# Changing a minibinder's interface with an Rrf2 family regulator

The target is a bacterial Rrf2 family transcriptional regulator.

Target sequence: MKLSAQEEYGIRCLITLANKGEDASMTIPEISEIEGMTPSHVAKILAILRRAGIVESTRGQAGGYKMARQPKDIVLKTILDPLGGQIFGPDFCERFMGGHEECVHEGNCNIRPLWTSIQAAVDAVTTRYTLEDIMQGRIEEPLVKVALQSPRN

Starting binder: SREELEKYRRMLEIYRDEGPQEFVREFFESDGDDDYEDFDEEDIEDIYDNMAGYYEEQFRKALRELQ

Predicted structure:
């Protein structure tokens, strides 16, 4: 399982843009230079984010892209879903039906609980935090205490 | 730098002569990116407007450096 480049660079673009200031805009080349991304890659990300209502564009001499909403109001899931989608989404079983009209395990699939549990764990993080939480360093790396929890008692 | 000057000149010519669709096509193709057909007209106009000023500024800078 890998986070897509689009999700990672999409968050980087947003942080760069938000750090510029509440009403400040940035151009595609400016973001490209700061993040070390190609201009075409930046353009794709900004288009996705514009359609999702996270950024807005303005034209003319002072034109560019700016935040459409304040970072504190942008839940992380609303950023990641348009950029990369879900690990386990509505179409998951359709992708792995093996050519059948429906998954042969529909209704009693022992595998689905694994994927829905993983997606739920991802959702628990991505719905809990905002872009501002990332910018302020409020999401810390977890301490691994699995062995200390004695899960088999 | 001379190669960059020619890139900027080419993009400005397309901007002047061809219009937003052709400009954006060349913009992506110059990066070796052929995945650009999903943009709506508003995105195309945004890229067109956003990049033209940059290419003009970079062209002038590159020209000054070459003297």
């Amino acid at each position: 399982m890998k986070l897509s480049a689009q999700e990672e660079y999409g968050i980087r673009c947003l942080i760069t843009l938000a750090n510029k200031g509440e009403d400040a805009s940035m151009t595609i080349p400016e973001i490209s230079e700061i993040e070390g991304m190609t201009p075409s890659h930046v353009a794709k990300i900004l288009a996705i984010l514009r359609r999702a209502g996270i950024v807005e564009s303005t034209r003319g001499q002072a034109g560019g892209y700016k935040m459409a909403r304040q970072p504190k109001d942008i839940v992380l899931k609303t950023i990641l879903d348009p950029l990369g989608g879900q690990i386990f989404g509505p179409d998951f079983c359709e992708r792995f039906m093996g050519g059948h009209e429906e998954c042969v395990h529909e209704g009693n699939c022992n595998i689905r609980p694994l994927w829905t549990s993983i997606q739920a764990a991802v959702d628990a993080v991505t719905t809990r935090y905002t872009l501002e939480d990332i910018m302020q360093g409020r999401i810390e790396e977890p301490l691994v205490k699995v062995a200390l929890q004695s899960p088999r008692n | 730098s001379r190669e960059e000057l020619e890139k900027y000149r080419r993009m400005l010519e397309i901007y002047r002569d061809e219009g937003p669709q052709e400009f954006v096509r060349e913009f992506f193709e110059s990066d070796g990116d052929d995945d650009y057909e999903d943009f709506d007209e508003e995105d195309i106009e945004d890229i067109y407007d956003n990049m033209a000023g940059y290419y003009e500024e970079q062209f002038r800078k590159a020209l000054r450096e070459l003297q």

All structures and effects described here are computed predictions, and no binding was measured.

## The binder's helices and the target's basic surface

The first variant is Phe28Tyr/Glu42Val/Asp43Pro. In the starting binder, Phe28 rests against target Ser40 and Lys44, Glu42 pairs with target Arg50, and Asp43 with both Arg50 and Arg51. Predicted binding is far weaker, and the binder has no reliable placement. Lost charge pairs and a proline in helix 3 are plausible causes, but cannot be separated. The starting design remains the current lead.

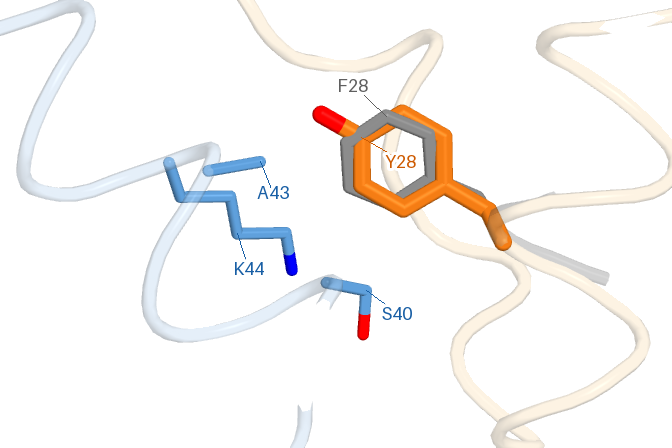
Phe28Tyr near target Ser40, Ala43 and Lys44, with the old side chain gray, the new one orange and target residues blue. These views use one predicted model apiece and draw its polar contacts as dashes; the text goes by what most predictions agree on, which may be fewer bonds.

Glu45Ile/Asp46Pro replaces Glu45, which grazes target Arg59, and Asp46, which forms salt bridges with target Arg50 and Arg59 and hydrogen-bonds to Ser57. The pair is predicted to be neutral and is not kept. Ile45 stays peripheral, while Pro46 only leans on target Ser57. The contacts do not explain why losing the salt bridges costs so little.

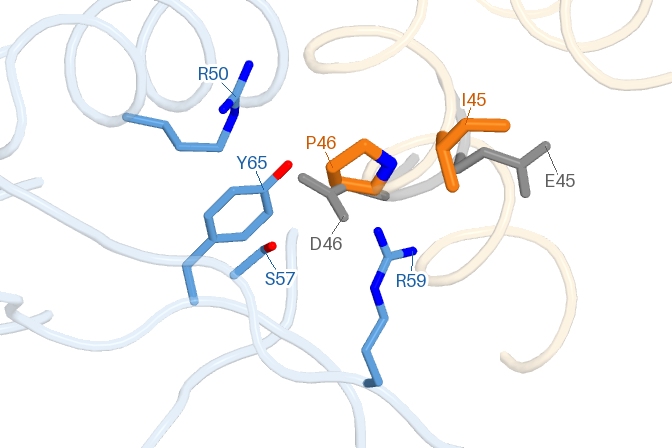
Asp46Pro and Glu45Ile with target Arg50, Ser57, Arg59 and Tyr65.

Asp35Trp/Glu45Tyr/Met51Tyr changes Glu45 again, along with Asp35, a charge partner of target Lys44, and Met51, which covers target Ile28 and Pro29. Predicted binding hardly moves, so the current lead stays. Each aromatic packs against its predecessor's neighbours, and the added packing may offset the lost salt bridge.

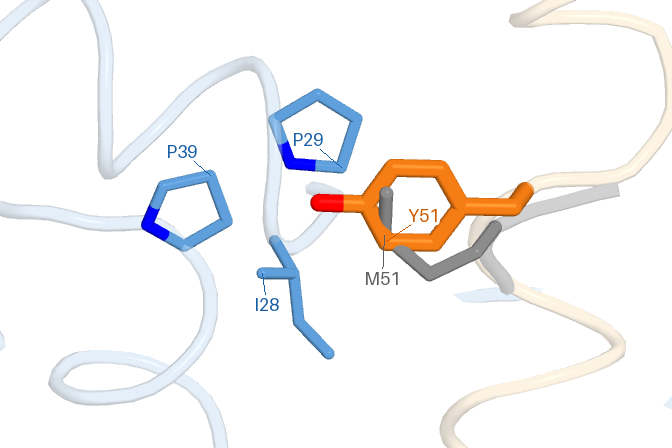
Met51Tyr beside target Ile28, Pro29 and Pro39.

In Asp46Trp/Asp49Thr, the acid between target Arg50 and Arg59 is replaced together with Asp49, which touches target Arg59 and hydrogen-bonds to the Gly60 backbone. This is predicted to be deleterious. Trp46 lies against target Arg50, Ser57 and Tyr65, Thr49 makes no lasting contact, and binder Asn50 loses its hydrogen bond to target Ile28. The bulky ring may displace this stretch of helix.

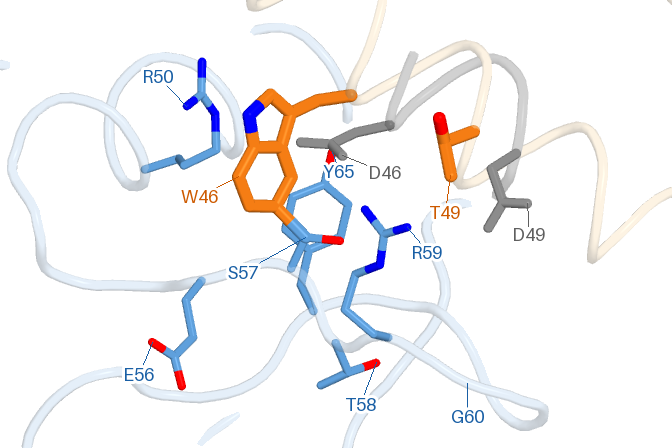
Asp46Trp and Asp49Thr among target Arg50, Ser57, Arg59, Gly60 and Tyr65.

Asp40Leu/Ile47Arg alters a loop acid paired with target Arg50 and an isoleucine seated on target Ala43. The changes are predicted to diminish binding sharply, and no dependable bound arrangement emerges. A long, charged arginine probably fits poorly in a hydrophobic spot on a basic surface, although the lost acid could contribute.

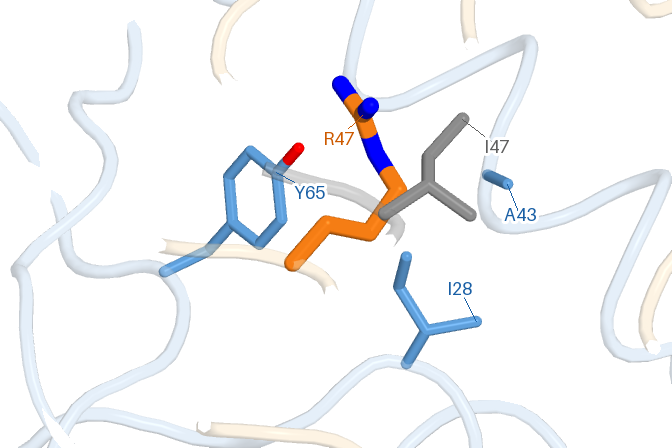
Ile47Arg with target Ile28, Ala43 and Tyr65.

## Around target Ser40 and Lys44

Phe27His/Asp35Ser/Asp40Thr replaces the ring spanning target Pro39, Ser40 and Ala43, plus the loop acids facing target Lys44 and Arg50. Predicted binding is weaker. His27 hydrogen-bonds to target Ser40 but leaves Pro39 and Ala43, and neither loop position keeps its salt bridge. Reduced hydrophobic cover and reduced negative charge could both matter.

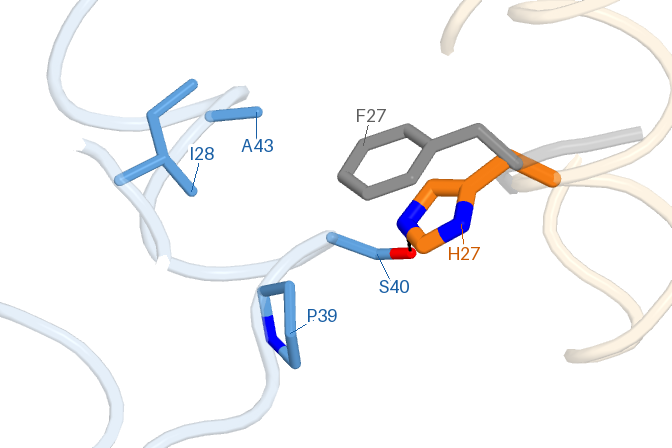
Phe27His near target Ile28, Pro39, Ser40 and Ala43.

Next comes Asp31Phe/Asp35Trp/Asn50Trp. Asp31 hydrogen-bonds to the side chain and backbone of target Ser40, Asp35 pairs with target Lys44, and Asn50 bonds to the backbone of target Ile28. Together the changes are predicted to be deleterious. Phe31 now covers target Thr38 to Ser40, Trp35 meets target Lys44, and Trp50 reaches target Ile28 and Gly63 to Tyr65. This packing apparently fails to compensate for the lost polar bonds.

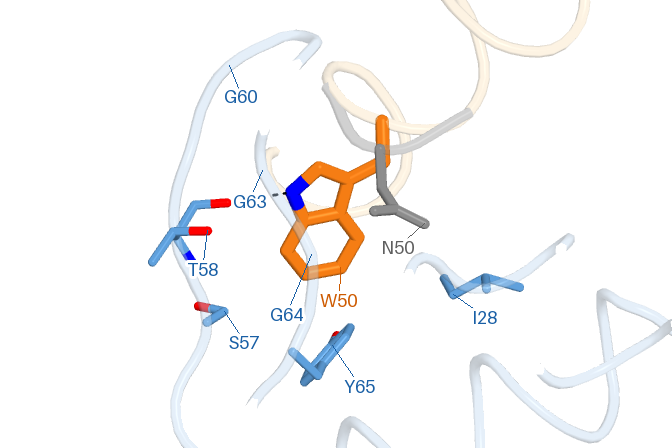
Asn50Trp with target Ile28, Gly63, Gly64 and Tyr65.

## Target Arg50 and Arg51, and the backbone near Ile28

Asp43Met/Tyr54Leu changes the acid that sits on target Ala47 and bridges Arg50 and Arg51, and the ring on target Pro29. The variant is predicted to diminish binding. Met43 retains only the contact with target Ala47, while Leu54 touches target Thr27 and Pro29. Since packing survives at position 54, the missing charge at 43 is the likelier cause.

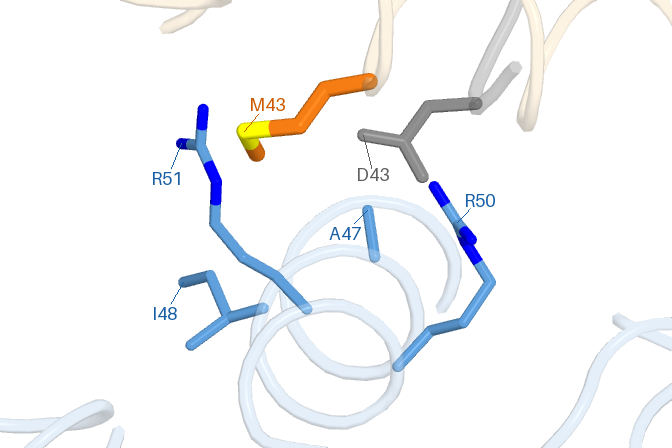
Asp43Met beside target Ala47, Ile48, Arg50 and Arg51.

Asp31Ser/Asp43Gln puts uncharged polar residues in place of the acids holding target Ser40 and the Arg50 and Arg51 pair. Binding is predicted to be weaker. Ser31 only brushes target Ser40, and Gln43 hydrogen-bonds to target Arg51 and the Ala47 backbone. Hydrogen bonds at position 43 may be a poor substitute for salt bridges.

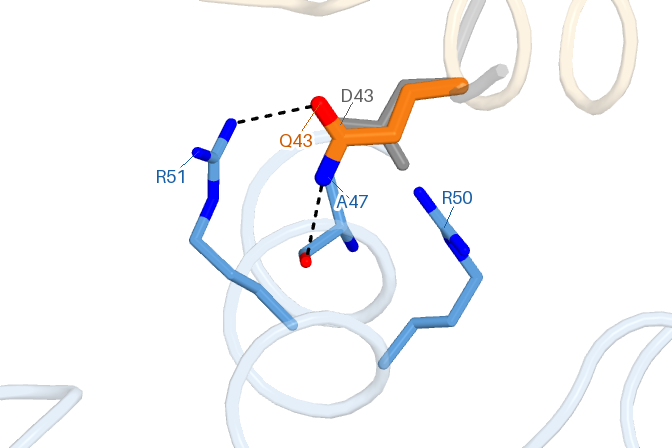
Asp43Gln with target Ala47, Arg50 and Arg51.

Phe39Leu/Asn50Asp changes a loop ring lying on target Lys44 and Ala47, and the amide bonded to the backbone of target Ile28. It is predicted to boost binding and becomes the current lead. Leu39 makes only glancing contact, whereas Asp50 keeps the bond to target Ile28 and adds another to the Gly64 backbone. A carboxylate is a good acceptor for backbone NH groups, which may explain the gain, though Leu39 could share the credit.

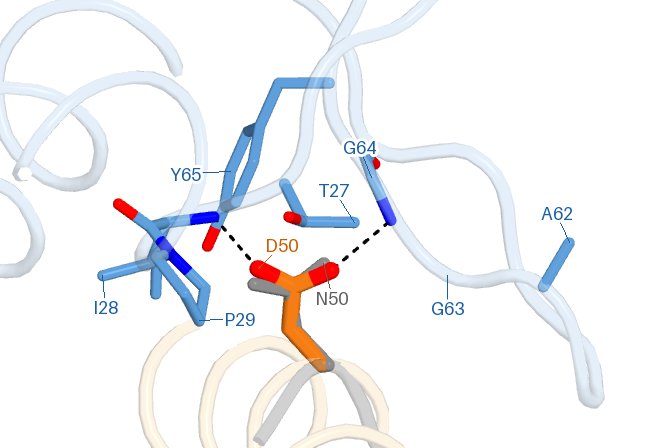
Asn50Asp among target Thr27, Ile28, Gly63, Gly64 and Tyr65.

On that background, Val24Ile/Asp43Glu/Ala52Gly lengthens the acid facing target Arg50 and Arg51 and changes two residues without steady target contact. The predicted effect is neutral, and the variant is set aside. Glu43 still pairs with both arginines, consistent with charge mattering more than length here.

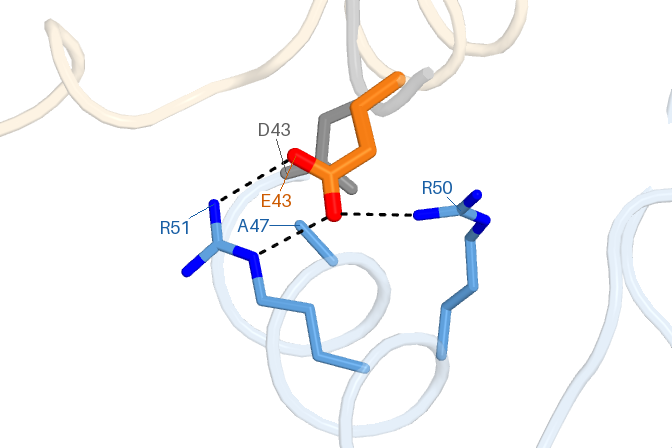
Asp43Glu beside target Ala47, Arg50 and Arg51.

## The rim of the interface

Asp49Pro/Tyr54Phe replaces Asp49, which now only skims target Arg59 and Gly60, and the tyrosine on target Pro29. Predicted binding is about the same, leaving the current lead in place. Pro49 stays marginal and Phe54 keeps the contact with target Pro29, so the hydroxyl appears dispensable.

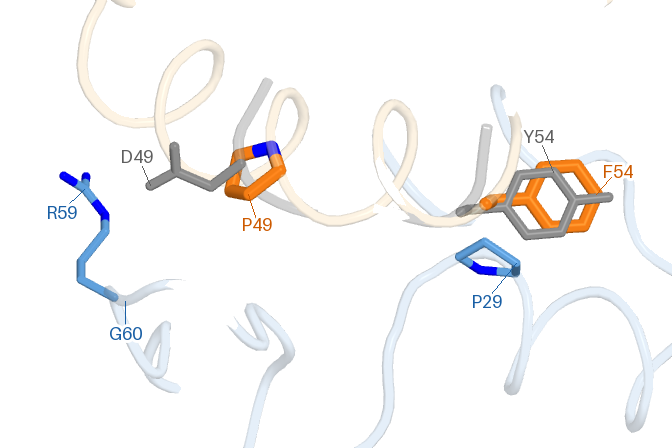
Tyr54Phe and Asp49Pro with target Pro29, Arg59 and Gly60.

Asp31Ser/Glu42Ile/Glu45Leu removes acids that respectively bond to target Ser40, pair with Arg50 and graze Arg59. The combination is predicted to be neutral and is not carried forward. Ser31 and Leu45 make little contact, while Ile42 still packs against target Arg50. Tolerance of Ser31 here suggests that Asp43Gln was the costlier half of the earlier pair, although the backgrounds differ.

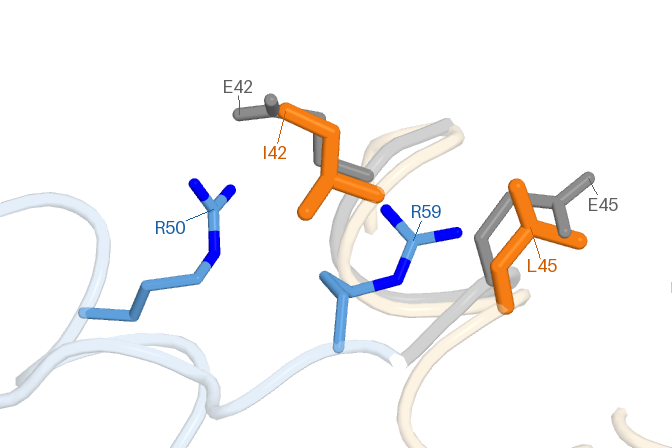
Glu42Ile and Glu45Leu near target Arg50 and Arg59.

In Asp38Asn/Asp40Thr/Gly53Ala, the outgoing Asp38 lightly touches target Arg51, Asp40 pairs with target Arg50, and Gly53 has no steady partner. The variant is predicted to be beneficial and takes over as the current lead. Asn38 and Thr40 barely reach the arginines, and Ala53 just meets target Gln61 and Ala62. Elsewhere, binder Phe28 gains contact with target Ala43, and binder Asp35 forms a salt bridge with target Lys44. Alanine may steady helix 3, but the new residues' own contacts do not explain the gain.

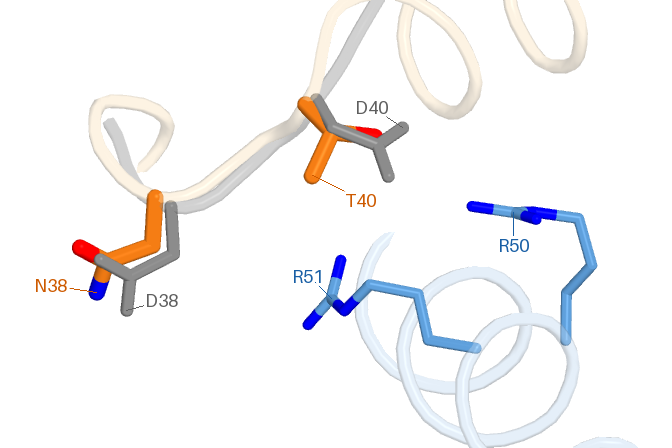
Asp40Thr and Asp38Asn beside target Arg50 and Arg51.

## The central contacts and the binder's outer surface

Ser1Asp/Phe28Met/Asp50Asn changes the noncontacting first residue, the ring on target Ser40, Ala43 and Lys44, and the acid bonded to target Ile28 and Gly64. Predicted binding is weaker than for the current lead. Asp1 stays clear, Met28 loses target Ala43, and Asn50 loses the bond to target Gly64. This fits a preference for aspartate at 50, without ruling out a cost from Met28.

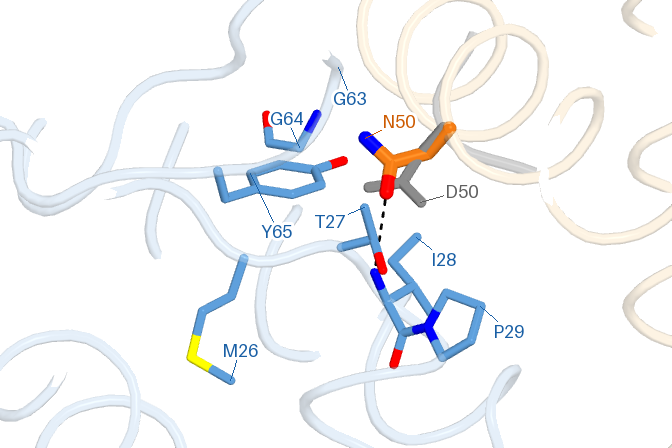
Asp50Asn with target Thr27, Ile28, Gly63, Gly64 and Tyr65.

Gln21Lys/Phe59Tyr involves two binder residues that make no lasting contact with the target. It is predicted to be neutral and is not adopted. Neither replacement engages the target, which probably accounts for the result.

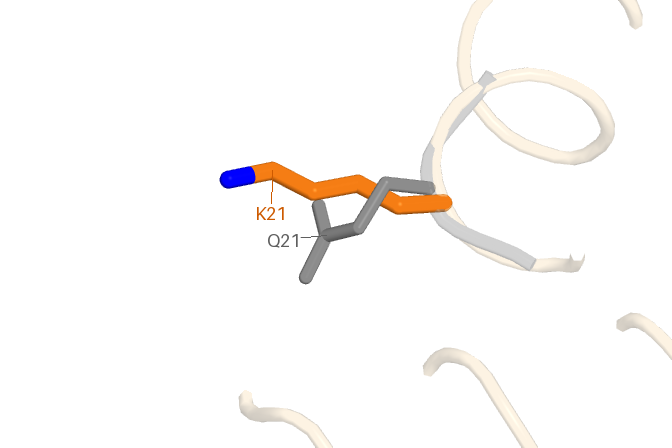
Gln21Lys, with no target residue close enough to be drawn.

Asp35Tyr/Asp46Glu changes the partner of target Lys44 and the acid linking target Arg50, Ser57 and Arg59. It is predicted to be strongly deleterious, so the current lead stands. Tyr35 lies on target Lys44 and Ile48 and hydrogen-bonds to Arg51. Glu46 touches target Ser57 and Tyr65 but forms no salt bridge, and binder Phe28 loses target Ala43 and Lys44. Given the tolerated proline and the setback with tryptophan, position 46 may have little room for longer side chains, though Tyr35 could also be responsible.

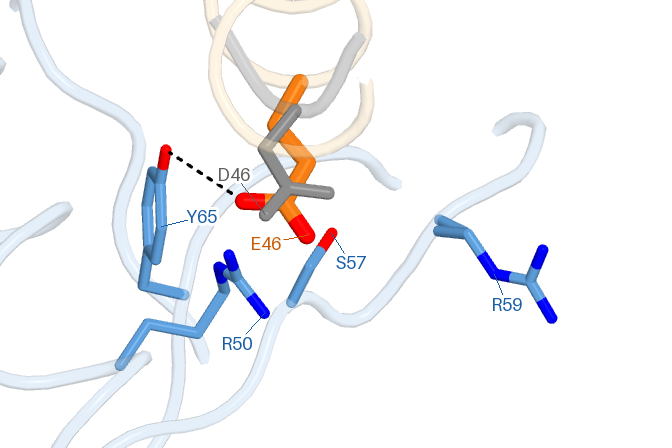
Asp46Glu among target Arg50, Ser57, Arg59 and Tyr65.

## The interface as a whole

The best design carries Asp38Asn/Phe39Leu/Asp40Thr/Asn50Asp/Gly53Ala. Its predicted binding is far stronger than that of the starting binder, and its interface is modelled with confidence.

Final sequence: SREELEKYRRMLEIYRDEGPQEFVREFFESDGDDDYENLTEEDIEDIYDDMAAYYEEQFRKALRELQ

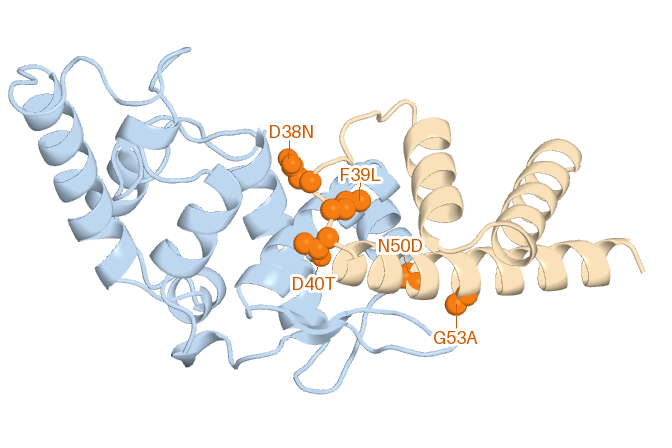
The whole final complex, with the target pale blue, the binder pale orange and side chains that differ from the start as orange spheres.

The predictions favor precisely placed acids, although changes always came in groups and each preference is an inference. The best supported are aspartate at binder position 50, bonding to the backbone of target Ile28 and Gly64, and aspartate or glutamate at 43, facing target Arg50 and Arg51. Binder Asp31, Asp33 and Asp35 hold the patch around target Ser40 and Lys44, while Glu42 and a compact Asp46 face target Arg50 and Arg59. Several of these tolerate some replacement, and acids at 38, 40, 45 and 49 appear optional.

The favored packing comes from binder Phe27 and Phe28 around target Ser40 and Ala43, with binder Ile47, Met51 and an aromatic at 54 covering target Ile28 and Pro29. The predictions argue against removing the charge at 43, putting arginine at 47 or histidine at 27, lengthening the side chain at 46, or trading the hydrogen bonds at 31 and 50 for aromatic bulk.